# Interface edits in a nanobody designed against a YdhG-like protein

The target is a YdhG-like domain-containing protein from Actinomycetes.

Target sequence: MPQKKTDATATALAKIAEWKDPYREIGERIHRVILDAVPELAPKMYYGAPGYAIGGQPPVLIFFRLDDDTFSLGLTEKAHHEVEEGSPHRLMQAAWVLTGIDDATEARIAEIVRRAVR

Starting nanobody, numbered sequentially along the chain: QVQLQESGGGLVQPGGSLRLSCSASGSTLSSNLMGWYRQALGKQRELVANINFLGITNYIDSVKGRFTISRDNAKNMVYLQMNSLKPEDTAVYFCNALLYDSEDSVEGHQYWGQGTQVTVSS

Structure prediction before any mutation:
Amino acid sequence: MPQKKTDATATALAKIAEWKDPYREIGERIHRVILDAVPELAPKMYYGAPGYAIGGQPPVLIFFRLDDDTFSLGLTEKAHHEVEEGSPHRLMQAAWVLTGIDDATEARIAEIVRRAVR
Amino acid sequence: QVQLQESGGGLVQPGGSLRLSCSASGSTLSSNLMGWYRQALGKQRELVANINFLGITNYIDSVKGRFTISRDNAKNMVYLQMNSLKPEDTAVYFCNALLYDSEDSVEGHQYWGQGTQVTVSS
């Protein structure tokens, strides 16, 4: 059903477009980073936020949202969660607040996304 | 119907503390963005703090380090612990919830409590 996939992508992009800069730019860049990192993901809305699911079908694994002036990236409980190799602690991080976007941040998000869908 | 009810307001001295509570009926708090807003006499309602369903919090600068928002999903409660209160914190405080009809809903609905007065004076 090409319209369902196209509608979901258009819906996610329309939500991002509602955001003022710098959050619109951040959202647009993260959207691309997610899809480039794991091409099998496709948009699926997650409680009013852009979400991403394999083949666009539940469960949603990854989402990002703007709540007032707090921009966050999150993993749902359905994503793969692991402690990074070599970590000095036993914490698994599943949510991040972003203060901006740059190449290093994009690279880190891509790593997070690839790990989350394993 | 979703209903929000605040409690815990009152009169306190500068430097004092209050704990505001918000109870919800007709929905679960675990799936929603919850917040506290305030409105001082003659001013517009402003965000004070919010907490999303992941537990990520946000505060306006004037309350950072003094106020703490938290939630207790087992009791359907959201709290605002207000420490080191100042006269400029005097306002009616409102609980707010943004709720979605389903996981894939694009837009949510805002719900408000009736408000609770906080007055900080010597």
């Amino acid at each position: 059903m090409p319209q369902k996939k196209t509608d979901a992508t258009a819906t996610a992009l329309a939500k991002i477009a509602e955001w003022k800069d710098p959050y619109r730019e951040i959202g647009e860049r993260i959207h691309r980073v997610i899809l480039d990192a794991v091409p099998e993901l496709a948009p699926k809305m997650y409680y009013g936020a852009p979400g991403y699911a394999i083949g666009g079908q539940p469960p949603v694994l990854i989402f990002f949202r703007l709540d007032d002036d707090t921009f966050s990236l999150g993993l749902t409980e359905k994503a793969h969660h692991e402690v990074e190799e070599g970590s000095p602690h036993r914490l698994m991080q599943a949510a991040w607040v972003l203060t901006g976007i740059d190449d290093a941040t994009e690279a880190r998000i891509a790593e997070i996304v690839r790990r989350a869908v394993r | 119907q979703v209903q929000l009810q605040e409690s815990g307001g009152g009169l306190v001295q500068p430097g004092g503390s209050l704990r505001l509570s918000c109870s919800a009926s007709g929905s679960t708090l675990s799936s929603n963005l919850m917040g506290w807003y305030r409105q001082a006499l003659g001013k517009q309602r402003e965000l004070v703090a919010n907490i999303n369903f992941l537990g990520i919090t946000n505060y306006i600068d004037s309350v950072k380090g003094r106020f703490t928002i938290s939630r207790d999903n087992a009791k359907n409660m959201v709290y605002l612990q207000m420490n080191s209160l100042k006269p400029e914190d005097t306002a009616v405080y409102f609980c707010n919830a943004l709720l979605y009809d389903s996981e894939d809903s694009v837009e949510g609905h805002q719900y408000w409590g009736q408000g609770t007065q906080v007055t900080v004076s010597s």

All structures and effects on binding described here are computational predictions, and none is a laboratory measurement.

## Charged patches of the interface

The first mutant combines the binder edits L33A and D104L and is predicted to bind far worse than the starting design. Originally, L33 in CDR1 rests against target D67, and D104 in CDR3 forms a salt bridge with target K44. The edits shorten one side chain and remove the charge from the other, but the mutant cannot be placed reliably on the target, and neither edit can be blamed alone. The starting design remains the incumbent, the best design so far.

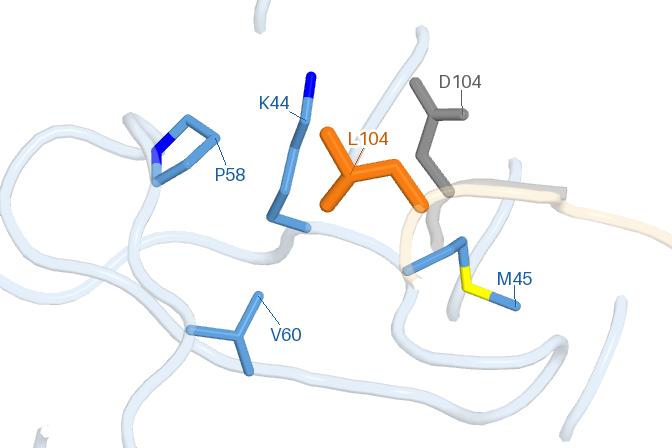
D104L beside target K44, M45, P58 and V60, with the old side chain in gray, the new one in orange and target residues in blue. In every panel, a dashed line is a polar contact in that particular model; the description keeps to bonds found in a majority of the models.

N58K, in CDR2, is predicted to bind better. The asparagine only grazes D68 and D69 in an acidic loop of the target, whereas the lysine makes a salt bridge with D68. Its longer reach and positive charge probably explain the gain, and K58 becomes part of the incumbent.

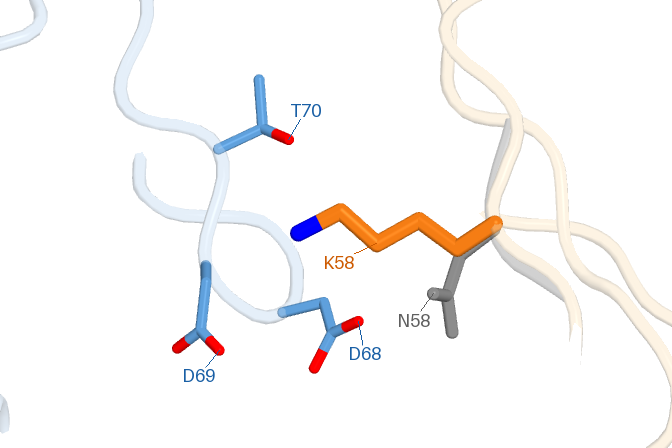
N58K near target D68, D69 and T70, with the old binder superimposed on the new pose.

Pairing L33I with E107R gives a predicted loss. The isoleucine sits more closely against target D67 than the leucine does in this incumbent. In CDR3, E107 bridges to K15 on a target helix while lying near the similarly charged E18. Arginine reverses the arrangement, bridging to E18 but approaching K15, so it appears to trade one repulsion for another. The contacts do not reveal which edit is costly, and both are dropped.

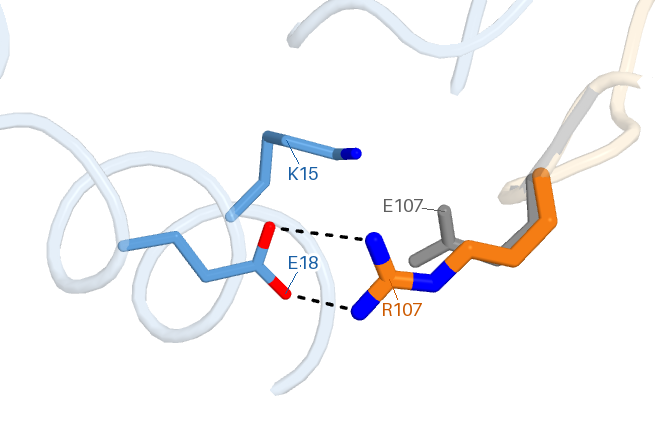
E107R with target K15 and E18.

## CDR1 and CDR3 around target Y47

The CDR1 edit N32S is predicted to be tolerated, with essentially no change. N32 lies against target R65, while the serine has no persistent partner. Binder S31 and N52 pick up contacts with target Y47 and D67, respectively, which may compensate. The incumbent keeps N32.

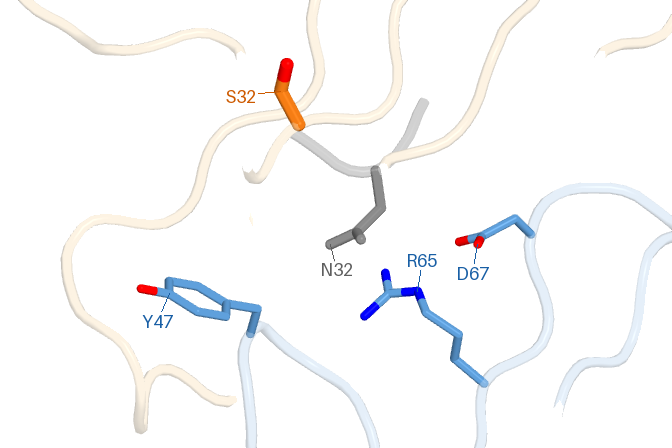
N32S with target Y47, R65 and D67.

A mutant carrying S31H and S102N is predicted to bind better. S31 has no stable contact in the incumbent, but the histidine lies against target Y46 and Y47 and hydrogen-bonds to Y46, as suits a ring that is both aromatic and polar. Binder N52 also comes into contact with target D67. Position 102 in CDR3 merely brushes Y47 before and after. This makes H31 the likelier contributor, although it is not tested alone, and both edits are carried forward.

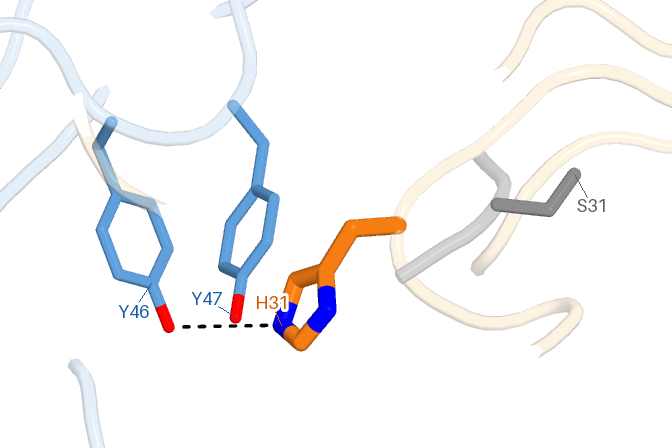
S31H with target Y46 and Y47.

N102G leaves predicted binding about the same. Glycine, like asparagine, makes only glancing contact with target Y47, suggesting that the side chain here contributes little. N102 stays.

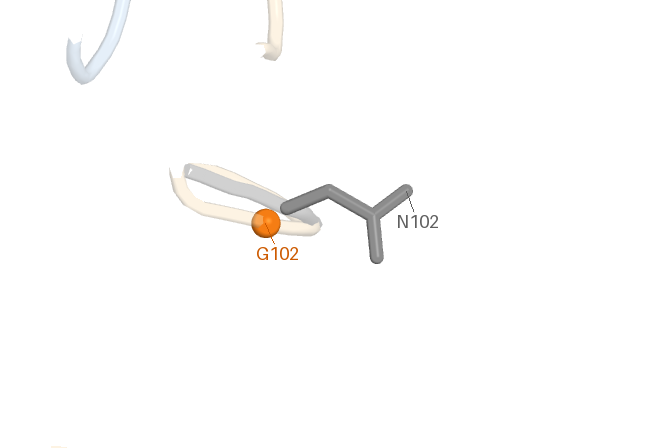
N102G, with no target residue near enough to be shown.

## Contacts near target D67 and K44

Together, N52S and S105K are predicted to be severely damaging. The serine at 52 in CDR2 still touches target D67, and the lysine at 105 in CDR3 preserves the main-chain hydrogen bond with target G48. The contacts therefore leave this large loss unexplained, and neither edit is kept.

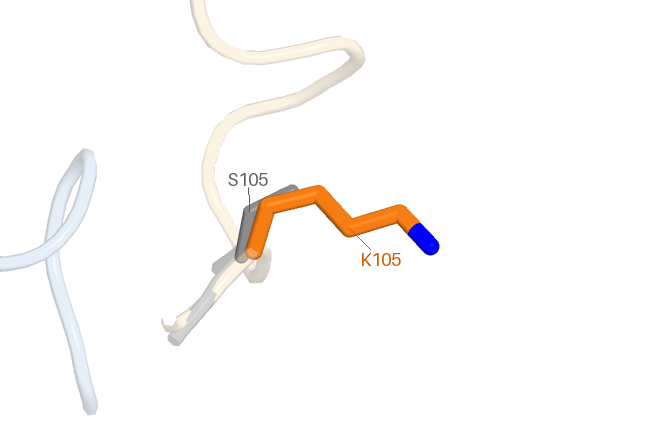
S105K, with no target residue within drawing distance.

The N52Y and D104S mutant is predicted to bind worse. The tyrosine extends the contact from target D67 to D68, to which it hydrogen-bonds. The serine gives up the salt bridge with target K44 and only skims K44 and M45. Other contacts shift too: binder F53 and Y100 gain interactions with target Y47, and K58 with T70, while binder H31 parts from Y46 and L54 from A95. The new contacts apparently fail to repay those lost, and the incumbent stands.

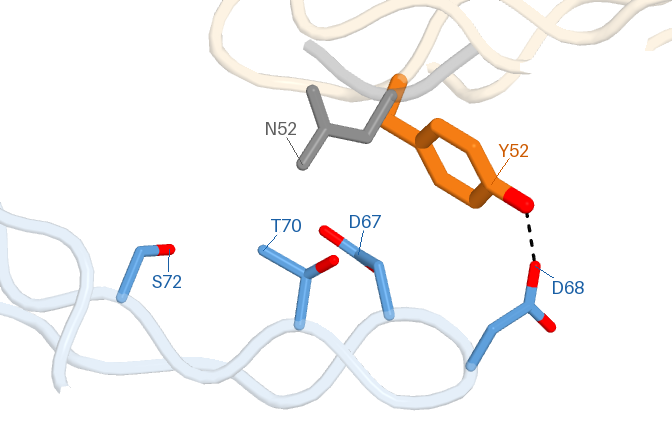
N52Y with target D67, D68, T70 and S72.

D104F with V106R is predicted to be tolerated, without a gain. The phenylalanine replaces the salt bridge with packing against target K44, P58 and V60, so a large ring may be able to stand in for the charge pair. The arginine keeps the valine's contact with target T11 but loses both the contact with M45 and the backbone hydrogen bond to K15. Binder H31 exchanges its hydrogen bond to target Y46 for contact with F63. The edits are not adopted.

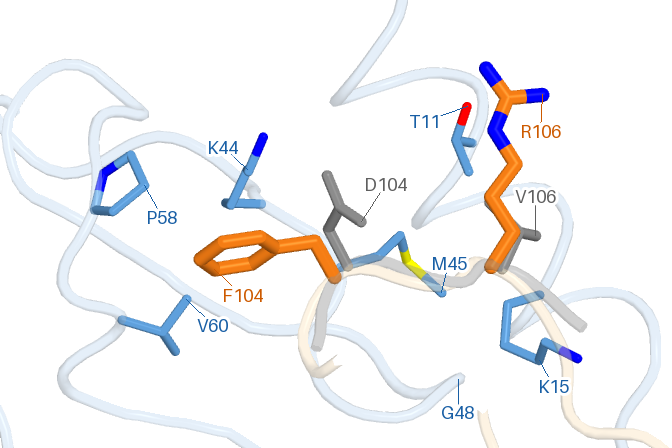
V106R and D104F with target T11, K15, K44, M45, G48, P58 and V60.

## The target's Y47–G48 loop and the surface near A95

Y100S combined with N102V produces a large predicted loss and is discarded. In the incumbent, the ring of Y100 in CDR3 lies against the target loop at Y47 and G48, while N102 is peripheral. The mutant has no dependable modelled pose. Removal of the ring is a plausible cause, though this pair does not isolate it.

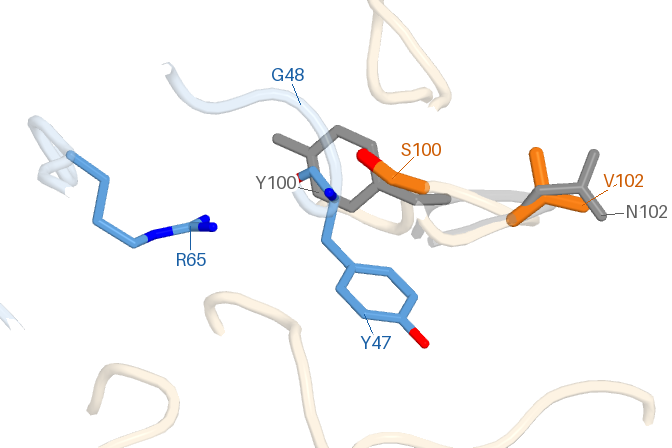
Y100S and N102V with target Y47, G48 and R65.

The mutant with Y100E and E103Y is predicted to bind far worse. Both edits alter residues that meet the same target loop: alongside Y100, binder E103 rests against Y46 and Y47 and shares a main-chain hydrogen bond with Y47. The new arrangement is too uncertain to describe, but a tyrosine at 103 does not appear to make up for the one removed at 100. The incumbent is unchanged.

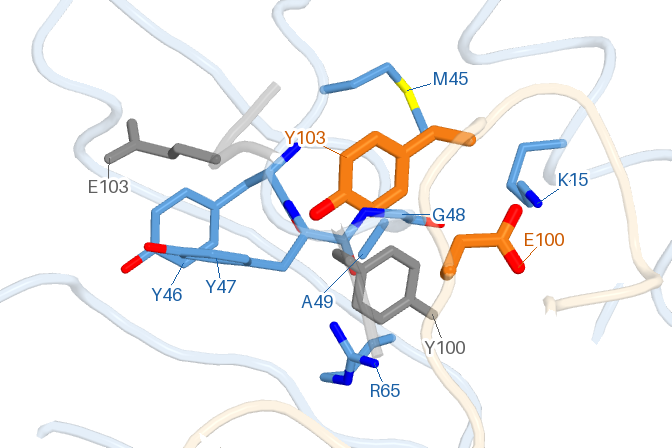
Y100E and E103Y, overlaid on the earlier design's pose, with target K15, M45, Y46, Y47, G48, A49 and R65.

L54D together with Y100S is predicted to be highly damaging and is not retained. Besides removing the ring that meets target Y47 and G48, this mutant puts a charge where L54 of CDR2 makes a nonpolar contact with target A95. No trustworthy pose results. Position 100 is the common factor in this mutant and the previous two, while any separate cost of D54 is unknown.

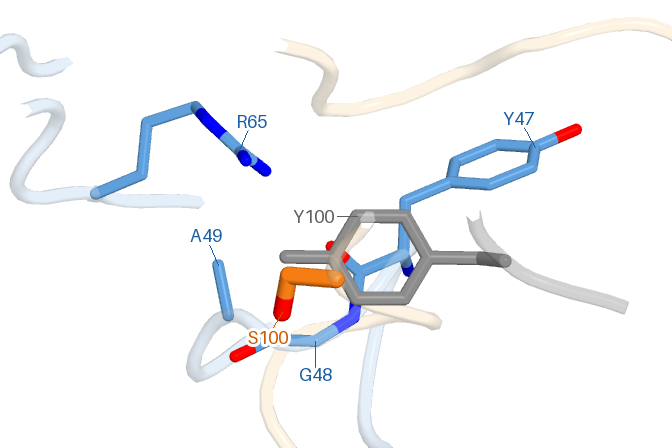
Y100S, overlaid on the earlier design's pose, with target Y47, G48, A49 and R65.

L54I and N102D make little difference to predicted binding. Isoleucine preserves the hydrophobic contact with target A95, and aspartate remains at the margin of target Y47. Binder K58 gains hydrogen bonds to target T70 and the D68 backbone, while binder N52 loses touch with D67. A conservative swap and a peripheral one seem easily accommodated, but they do not displace the incumbent.

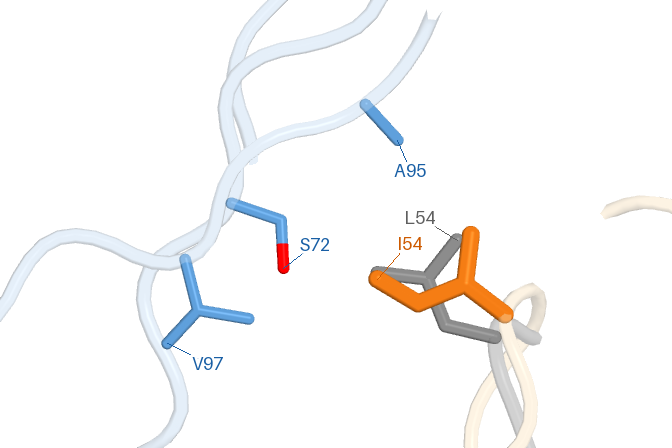
L54I with target S72, A95 and V97.

With L33W and L54G, the nanobody is predicted to bind far worse. The tryptophan presses against target D67, which the leucine scarcely reaches, and the glycine loses the contact with A95. Binder N52 also separates from D67, and binder F53 from target R65. The bulky indole may disturb the seating of CDR2, although this mutant alone cannot distinguish the two edits. Both are rejected.

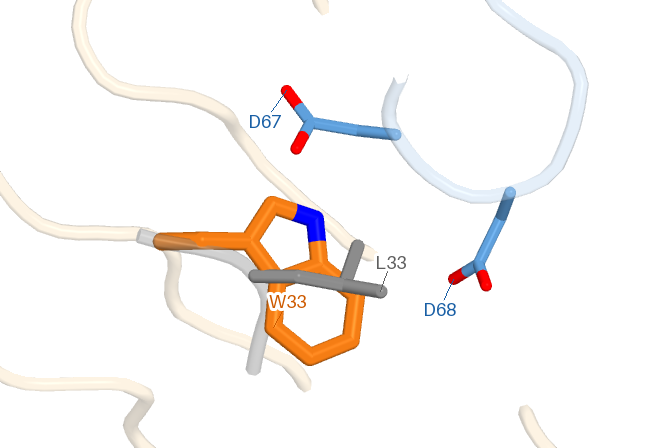
L33W with target D67 and D68.

L54G paired with I56A is predicted to be tolerated, about level with the incumbent. The contact with target A95 disappears again, and alanine, like isoleucine, only lightly meets target T70 and V97. Binder L33 settles against target D67, and N52 gains a hydrogen bond to target S72. The leucine at 54 thus seems dispensable here, which points to W33, or its combination with G54, as the source of the preceding loss. Neither edit is carried forward.

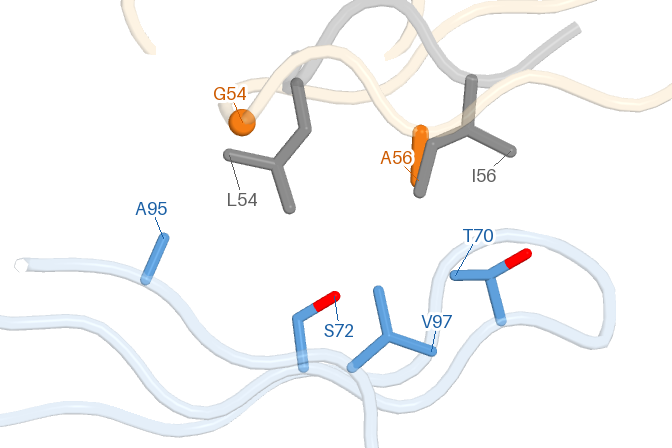
I56A and L54G with target T70, S72, A95 and V97.

Y100N on its own causes a large predicted loss. A small amide replaces the ring that covers target Y47 and G48, and the binder no longer has a well-defined position on the target. This single edit isolates the importance of Y100, which the incumbent retains.

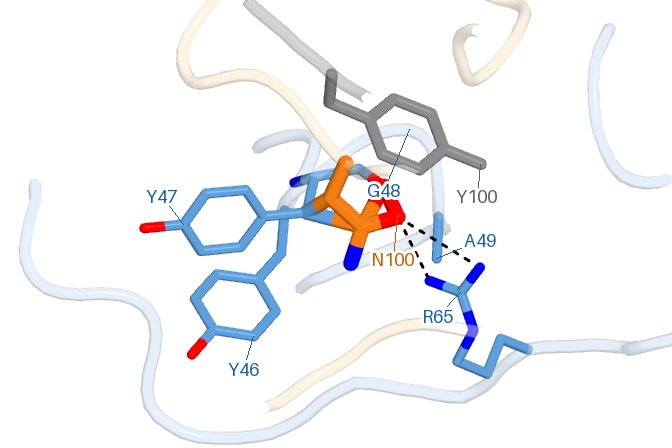
Y100N with target Y46, Y47, G48, A49 and R65.

The single edit Y100E is predicted to bind far worse and is set aside. Glutamate still lies against target Y47 and G48, and binder L33 gains contact with D67, so a missing partner does not explain the result. Taken with the serine and asparagine mutants, it suggests that this site needs the broad aromatic surface of tyrosine, which smaller polar or charged groups cannot supply.

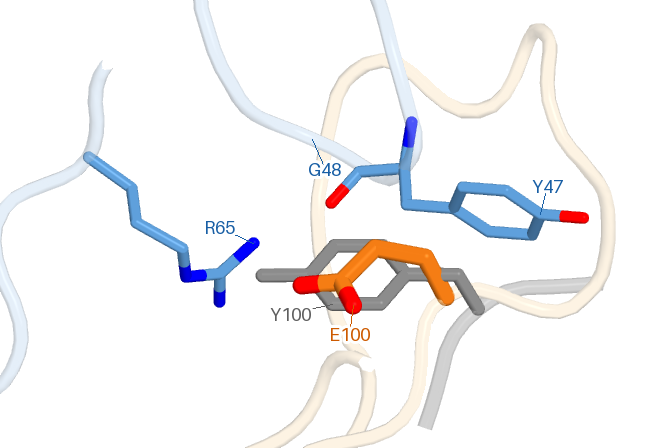
Y100E with target Y47, G48 and R65.

## The strands facing CDR2 and the backbone of CDR3

F53M with I56V, both in CDR2, is predicted to be advantageous. The phenylalanine contacts target F63, R65 and S72; the methionine keeps F63 and R65 and reaches Y46 instead of S72. Valine, though smaller than isoleucine, fits more closely against target T70 and V97. Binder N52 gains hydrogen bonds to target D67 and S72, and L33 closes on D67, while binder H31 loses its interactions with Y46 and N50 its hydrogen bond to D68. A flexible methionine and a compact valine may let CDR2 sit better on the strands, but the credit cannot be divided. Both join the incumbent.

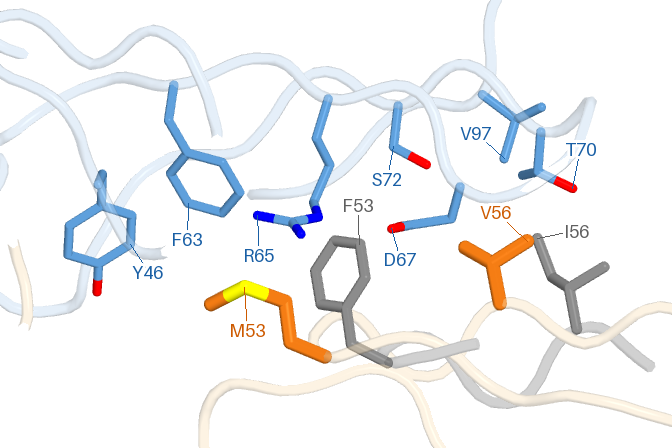
F53M and I56V with target Y46, F63, R65, D67, T70, S72 and V97.

S105A is predicted to be neutral. The hydrogen bond between this CDR3 position and target G48 runs from backbone to backbone and survives the edit, so the serine hydroxyl appears unnecessary. The incumbent keeps S105.

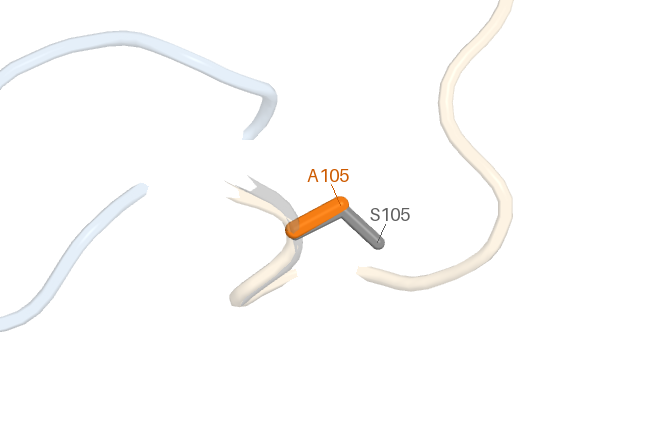
S105A, with no target residue close enough to appear.

## The resulting interface

The best design overall carries S31H, F53M, I56V and N58K. It is predicted to bind far better than the starting nanobody, and its interface is modelled with confidence.

Final sequence: QVQLQESGGGLVQPGGSLRLSCSASGSTLSHNLMGWYRQALGKQRELVANINMLGVTKYIDSVKGRFTISRDNAKNMVYLQMNSLKPEDTAVYFCNALLYDNEDSVEGHQYWGQGTQVTVSS

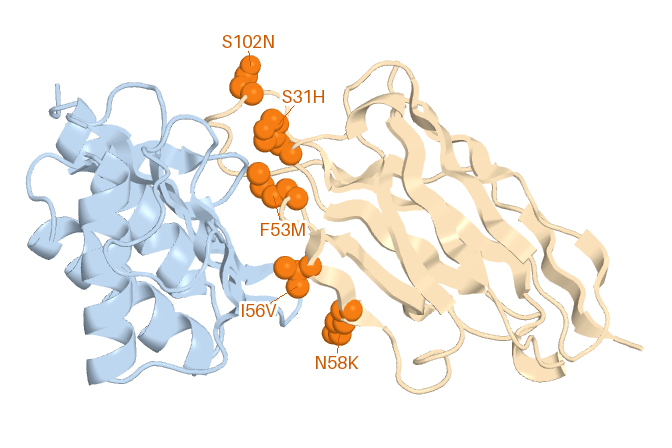
The whole final complex, with the target in pale blue, the binder in pale orange and side chains that differ from the start as orange spheres.

## What the target wants from a binder

The predictions most clearly favor tyrosine at binder position 100. In the final model it covers target Y47 and G48 and hydrogen-bonds to R65 and the Y47 backbone. Binder E103 and S105 hold the same loop through main-chain hydrogen bonds, and H31 adds a ring against Y47. Nearby, binder D104 and E107 pair with target K44 and K15, and V106 rests against target T11 and M45.

In CDR2, the predictions favor a positive side chain at 58, facing target D68 and D69, and moderately sized hydrophobic residues on the strands: methionine at 53 against Y46, F63 and R65, together with valine at 56 against T70 and V97. Asparagine at 52 supplies polar contacts to target D67 and S72. Binder positions 32, 54 and 102 accept some variation, as do 105 with alanine and 104 with phenylalanine when paired with R106.

The chief thing to avoid is a small polar or acidic replacement for Y100, since every such mutant shows a large predicted loss. The pairs L33A with D104L, L33W with L54G, and N52S with S105K are also strongly disfavored, and L33I with E107R and N52Y with D104S less so. Because those edits occur only in pairs, they support caution at binder L33 and N52 without establishing that either is essential.